# Mutating a minibinder against a Caudoviricetes endonuclease

The target is an endonuclease from Caudoviricetes, or possibly one domain of it.

Target sequence: MLELIQDARNREPNCALYLYYIPRESLYYIADHHLKVKMPDGSWKEHLRYIDCFNPSNTYARSLDMFKVDRWQVLTASEAREFYETGNLPL

Starting binder: RRRRRRRRRRLRRLVIELFFPVADAAYEIVRRLRSGGADPAFVDQVERQVPYFIQAVMQYIQRLLEQ

The predicted pose of the binder on its target:
Amino acid sequence: MLELIQDARNREPNCALYLYYIPRESLYYIADHHLKVKMPDGSWKEHLRYIDCFNPSNTYARSLDMFKVDRWQVLTASEAREFYETGNLPL
Amino acid sequence: RRRRRRRRRRLRRLVIELFFPVADAAYEIVRRLRSGGADPAFVDQVERQVPYFIQAVMQYIQRLLEQ
């Protein structure tokens, strides 16, 4: 997941980044990807904080290692707009 | 099924017509501050607030549309 975020930043810097969940065709805005959460075992894990673009009252956090990268894509602002205008997913 | 399709169409329009423009406007402010030579530490602080701004705006709009 972190590599996908870094690659998206390199494609288009200084823009909104989005998570796209392929199975449900749901889109989320990445609000924070530097969030560290202390786990019950005492370790610190990086989490994504993300907001459901279809229901912006819904905010989620999930550790980076819990993302199944074959089911998720990270889109730049231009890629997300193009996808929703054309139906063509990049990559 | 007709209810779900109608809701999906409304939500897609919300994303295209509201979420994307609001987010784009917020990041345009960051880009203009950075290119205009503002203090990088200040620009970084503004950028960290962008997600909260976007969420607040979109939550308000969503509440209006639900009425």

All structures and binding effects here are computed estimates that only experiments could confirm.

## Step 1: F19->L

Per the model, F19->L probably leaves recognition of the target intact. In the binder's first helix, F19 rests against target Y18, Y29 and C53, whereas leucine keeps only C53. Several polar and nonpolar contacts disappear elsewhere, but binder M58 picks up target Y29, I51 and C53, which may compensate for the smaller side chain. The starting design remains the parent.

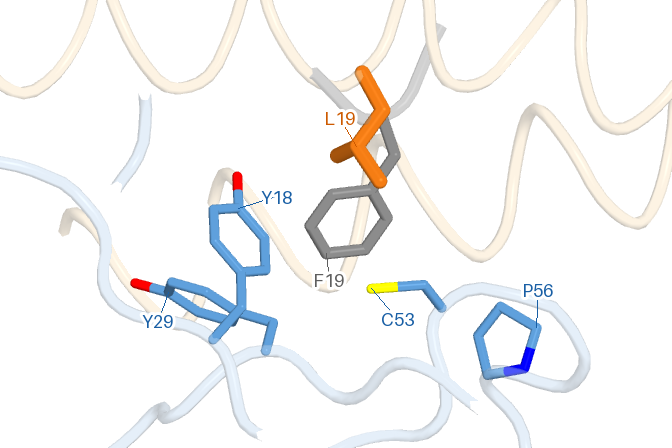
F19->L near target Y18, Y29, C53 and P56, with the old side chain gray, the new one orange and target residues blue. In every panel, a dashed line is a polar contact in that particular model; a bond that most other predictions lack is treated as absent in the text.

## Step 2: L11->Q and E17->R

Together, L11->Q and E17->R in the binder's first helix strengthen predicted binding. Glutamine lies against target F54 just as leucine does, and position 17 has no lasting target contact with either charge. Binder V15 even loses target C53, and binder Q62 its hydrogen bond to target S57. The contacts don't explain the gain, and neither mutation can be credited alone. Both go into the new parent.

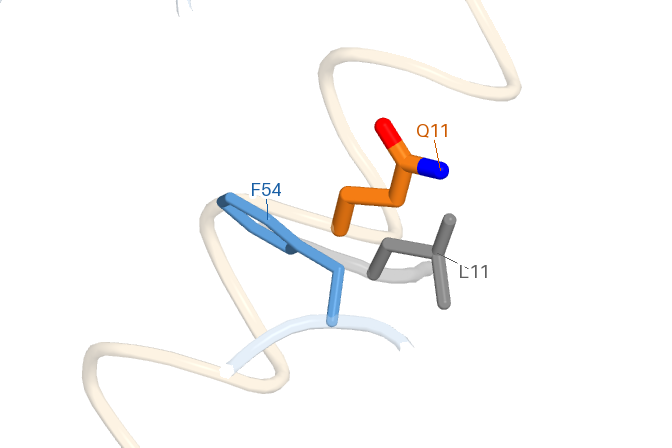
L11->Q beside target F54.

## Step 3: Q55->E

The Q55->E variant is predicted to be about as good a binder as the parent. In the second helix, Q55 touches target I51 and hydrogen bonds to target T59 and the P56 backbone. Glutamate keeps I51 but exchanges those bonds for a salt bridge with target R49, while binder Y52 loses its hold on that arginine. This looks like an even trade, and Q55 stays.

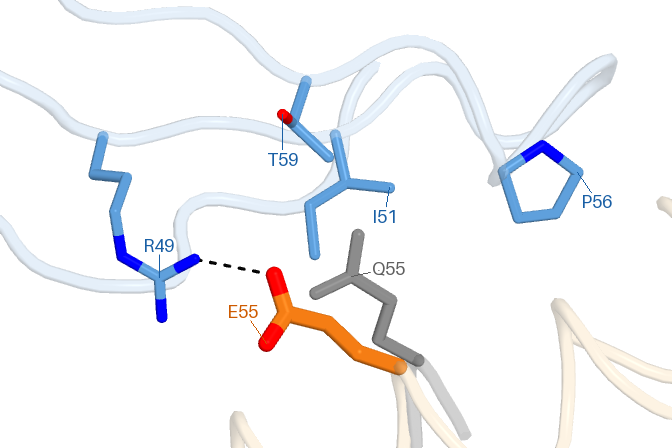
Q55->E among target R49, I51, P56 and T59.

## Step 4: D24->E

For modelled binding, D24->E is inconsequential. Either acid at this first-helix position forms a salt bridge with target R81. Arginine is long and flexible, so it can plausibly accommodate a carboxylate set one methylene farther out. The parent keeps D24.

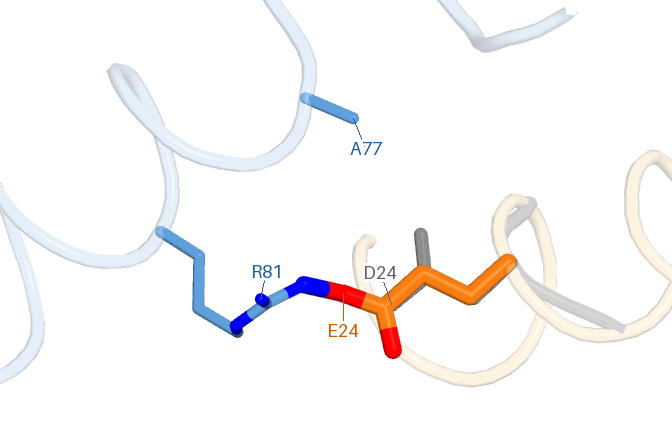
D24->E near target A77 and R81.

## Step 5: F19->P

The model suggests that F19->P severely impairs recognition of the target. It finds no reliable bound arrangement, so there are no new contacts to inspect. Proline removes the ring that meets target Y18, Y29 and C53, but leucine's tolerance in step 1 shows that the ring is dispensable. The likelier problem is the backbone: proline lacks the amide hydrogen a helix needs and tends to kink it. F19 stays.

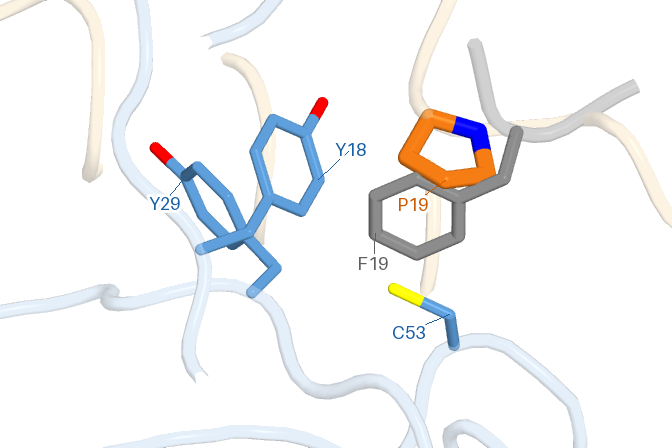
The site of F19->P, with target Y18, Y29 and C53.

## Step 6: Q11->V and Q62->S

Q11->V and Q62->S in the binder leave predicted binding about where it is. Valine loses glutamine's contact with target F54, while serine, late in the second helix, still reaches target P56. Binder Y52 also drops a hydrogen bond to target R49. Unless the effects cancel, neither lost contact seems essential. The parent is unchanged.

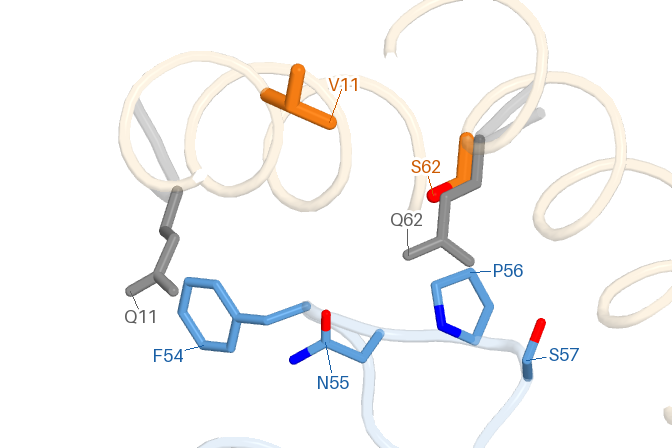
Q62->S and Q11->V with target F54, N55, P56 and S57.

## Step 7: F20->W and Q62->K

The variant with F20->W and Q62->K is predicted to bind far worse than the parent. The model cannot place it on the target with confidence. In the parent, F20 nestles among target Y18, L27, A80, R81 and Y84, while Q62 touches only P56. Tryptophan's larger ring system may not fit the space around F20, although the lysine could also contribute. Both are discarded.

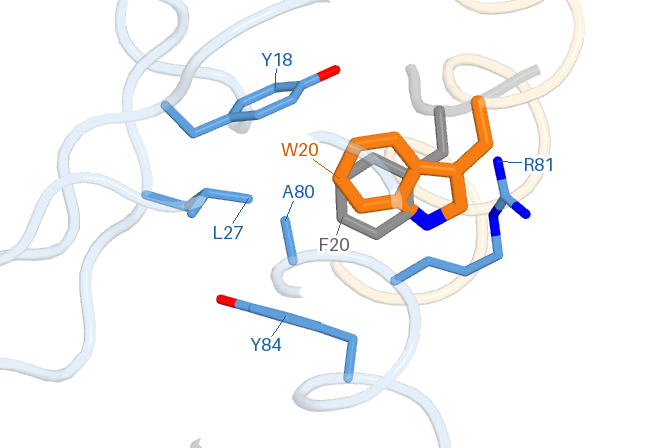
The site of F20->W, with target Y18, L27, A80, R81 and Y84.

## Step 8: Q11->R, Y52->F and Q59->E

In the prediction, combining Q11->R, Y52->F and Q59->E makes little difference to binding. Arginine at 11 no longer meets target F54. Without its hydroxyl, binder F52 cannot hydrogen bond to target R49 and only grazes it. Binder E59 still lies against target P56 and S57 but loses the bond to the P56 backbone, presumably because a carboxylate has no hydrogen to donate. These bonds appear expendable, but the parent stays.

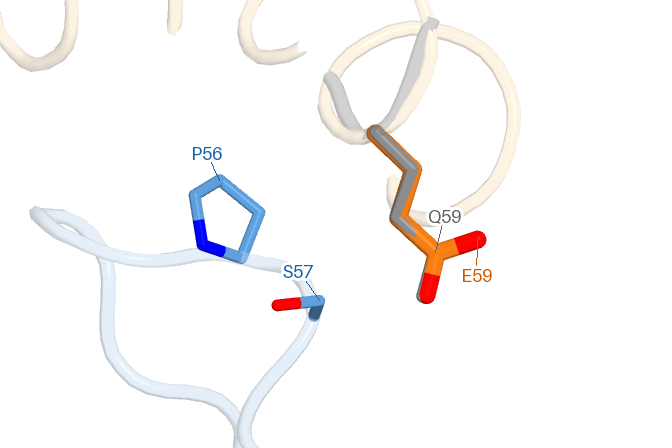
Q59->E beside target P56 and S57.

## Step 9: Q11->F and A23->V

Per the model, Q11->F with A23->V probably does major damage to target recognition. Phenylalanine keeps the contact with target F54, and valine, like alanine, just brushes target A16 and Y18. The losses come elsewhere in the first helix: binder F19 leaves target Y29 and C53, and binder F20 leaves target L27. Binder M58 gains target I51 and C53. Added bulk at either mutated site may shift the helix out of its seat, so the culprit is uncertain. Neither is kept.

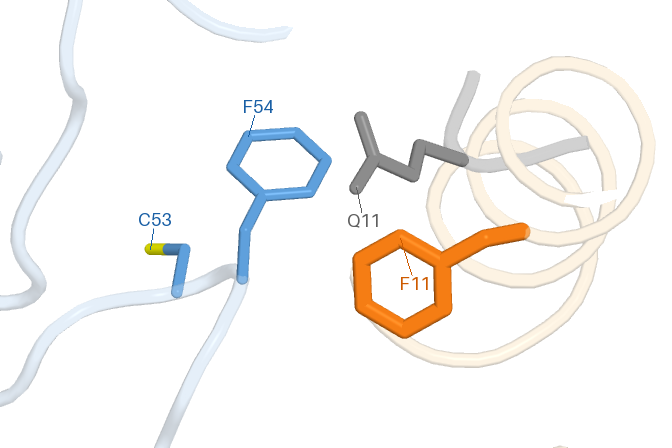
Q11->F near target C53 and F54, with the old binder laid onto the new pose.

## Step 10: V15->M

V15->M in the binder strengthens computed binding. Valine touches target F54, whereas methionine reaches target P56, a residue also contacted by the binder's second helix. A long, flexible, nonpolar side chain plausibly covers the proline ring in a way short, branched valine cannot. As the only mutation here, M15 gets the credit and joins the parent.

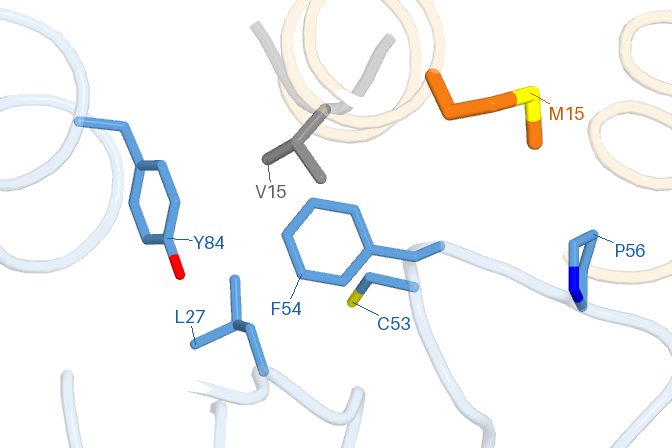
V15->M with target L27, C53, F54, P56 and Y84.

## Step 11: R12->E, Y27->F and V50->I

The variant carrying R12->E, Y27->F and V50->I is expected to bind worse than the parent. Position 12 still touches target F54 despite its reversed charge, and position 50 remains at the fringe of target Y29. Binder F27 keeps target C15, A16 and Y29 and adds N14, but loses tyrosine's hydrogen bond to Y29. That missing bond is a reasonable suspect, though the other mutations aren't cleared. All are dropped.

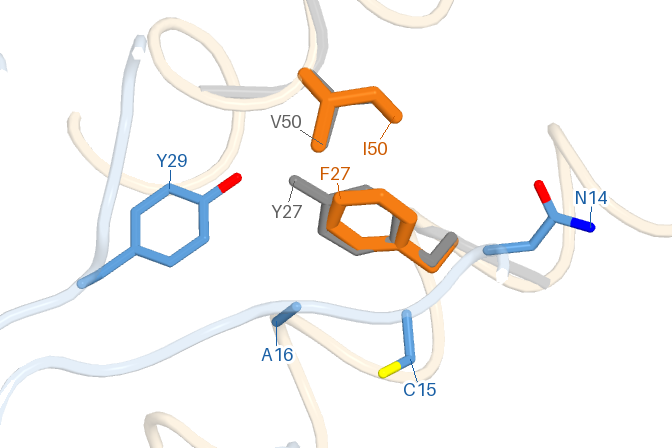
Y27->F and V50->I near target N14, C15, A16 and Y29.

## Step 12: F20->I, Y27->S and Q55->L

For predicted binding, the combination of F20->I, Y27->S and Q55->L is harmful. Isoleucine keeps target Y18, A80 and R81 but misses L27 and Y84. Serine is too short to bond with target Y29 and hardly reaches C15 and A16. Leucine sits against target I51 and P56 but cannot make glutamine's hydrogen bonds. Each mutation gives something up, so the blame may be shared. The parent stands.

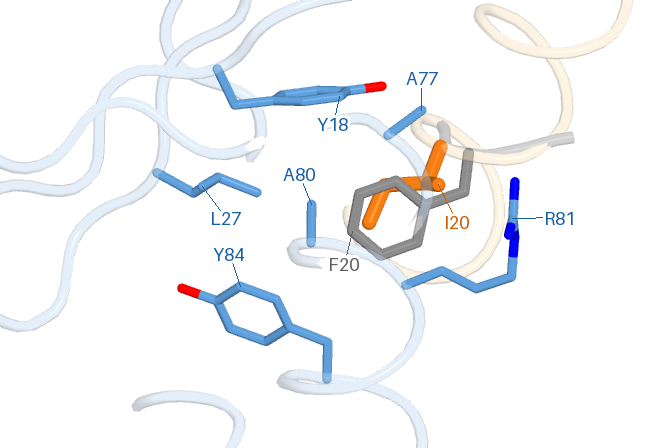
F20->I among target Y18, L27, A77, A80, R81 and Y84.

## Step 13: P21->D, Y27->H and Q62->H

According to the model, P21->D, Y27->H and Q62->H together probably enhance recognition of the target. Proline at 21 makes no stable target contact, whereas aspartate joins binder D24 in pairing with target R81. The backbone of binder F20 also gains a hydrogen bond to R81. Binder H27 packs less against target Y29 but preserves the hydrogen bond to it, along with the C15 and A16 contacts. Binder H62 keeps target P56 and gives up a bond to N55.

The added salt bridge and the removal of a proline from the helix are attractive explanations, but no variant isolates them. All three mutations pass into the new parent.

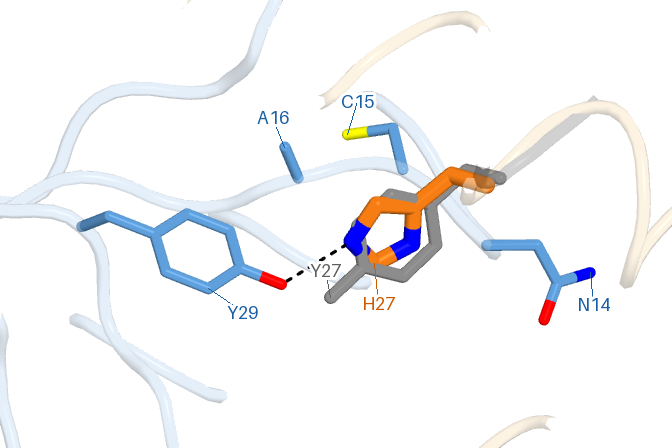
Y27->H near target N14, C15, A16 and Y29.

## Step 14: Q59->R

Q59->R in the binder leaves modelled binding essentially as is. Both side chains lie along target P56 and S57, and the hydrogen bond simply moves from the P56 backbone to S57. As with glutamate in step 8, this loop seems to accept different long polar residues regardless of charge. Q59 stays.

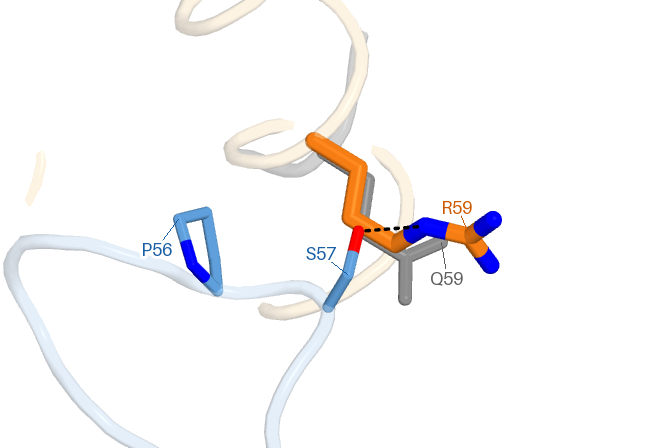
Q59->R beside target P56 and S57.

## Step 15: F20->Y

The F20->Y variant is a worse predicted binder than the parent. Tyrosine keeps all of phenylalanine's contacts and adds a hydrogen bond to the backbone of target A80. Binder R12 and R13 gain contacts too, while binder I16 loses target C53. The contacts alone don't account for the decline. The hydroxyl may crowd the site, or cost more to strip of water than its new bond repays. F20 stays.

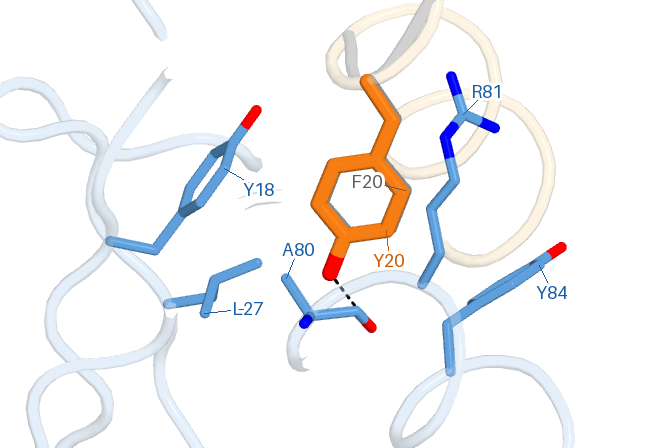
F20->Y among target Y18, L27, A80, R81 and Y84.

## Step 16: M15->T, I16->L and E28->A

For computed binding, making M15->T, I16->L and E28->A together is detrimental. Threonine loses methionine's contact with target P56 and only skims C53 and F54. Binder I16 spans target L27, C53, F54 and Y84, but leucine, with its different branching, holds only F54 and Y84. Position 28 stays clear of the target either way. Thinner nonpolar packing at 15 and 16 is the likely cause, and the parent is retained.

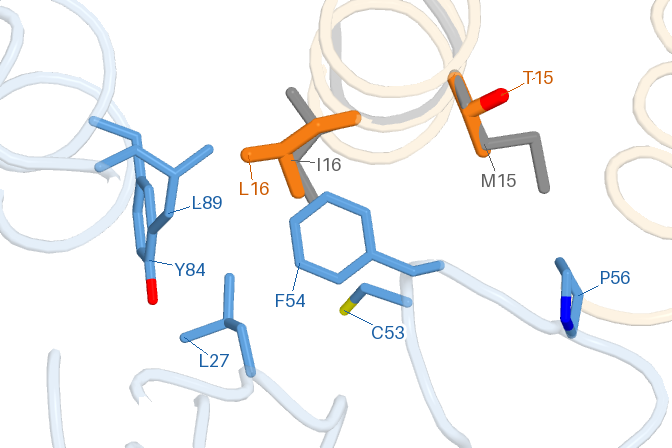
I16->L and M15->T with target L27, C53, F54, P56, Y84 and L89.

## Step 17: M15->T, I16->A and V50->L

The model indicates that M15->T, I16->A and V50->L jointly impair recognition of the target. Here threonine does touch target F54 and P56, so merely reaching P56 is apparently not enough. Alanine loses target L27 and C53, just as leucine does in step 16, and binder L50 loses valine's faint contact with target Y29. Binder F19 also trades target Y18 for I51 and P56. Underfilling around 15 and 16 again seems plausible, though their effects can't be separated. None is kept.

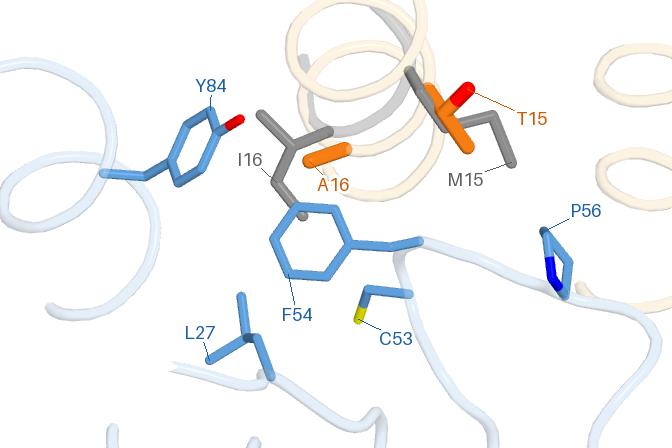
I16->A and M15->T with target L27, C53, F54, P56 and Y84.

## What this target wants from a binder

The best design comes from step 13 and carries L11->Q, V15->M, E17->R, P21->D, Y27->H and Q62->H. It is predicted to bind far better than the starting design, with a confidently modelled interface.

Final binder: RRRRRRRRRRQRRLMIRLFFDVADAAHEIVRRLRSGGADPAFVDQVERQVPYFIQAVMQYIHRLLEQ

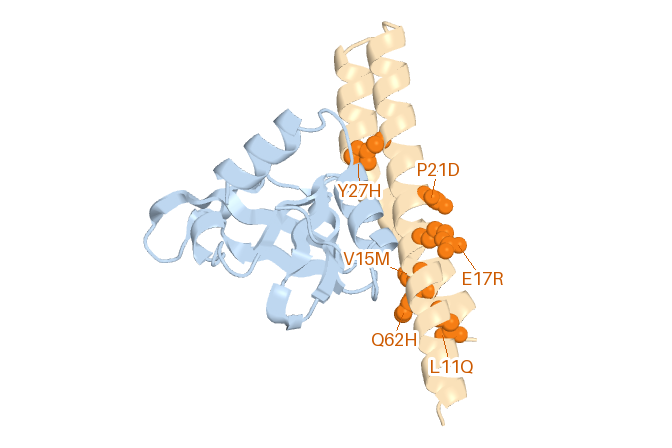
The final complex, with the target pale blue, the binder pale orange and side chains that differ from the start as orange spheres.

The predictions favor a closely fitted nonpolar core on the binder's first helix. Position 20 does best with phenylalanine among target Y18, L27, A80, R81 and Y84. Methionine at 15 covers target P56, and isoleucine at 16 spans target L27, C53, F54 and Y84. Position 19 accepts phenylalanine or leucine against target C53.

Around that core, the favored design offers target R81 acids at binder positions 21 and 24, with aspartate or glutamate serving at 24. At binder position 27, it has a ring that can hydrogen bond to target Y29: histidine, or tyrosine in earlier parents. The second helix is more forgiving, accepting glutamine or glutamate at 55 and several polar residues at 59 and 62 along the target's P56 loop.

The predictions argue against proline at binder position 19 and tyrosine at 20. With less certainty, since these come in combinations, they also disfavor tryptophan or isoleucine at 20, threonine at 15, leucine or alanine at 16, losing the hydrogen bond from 27, and adding bulk at 11 and 23 together.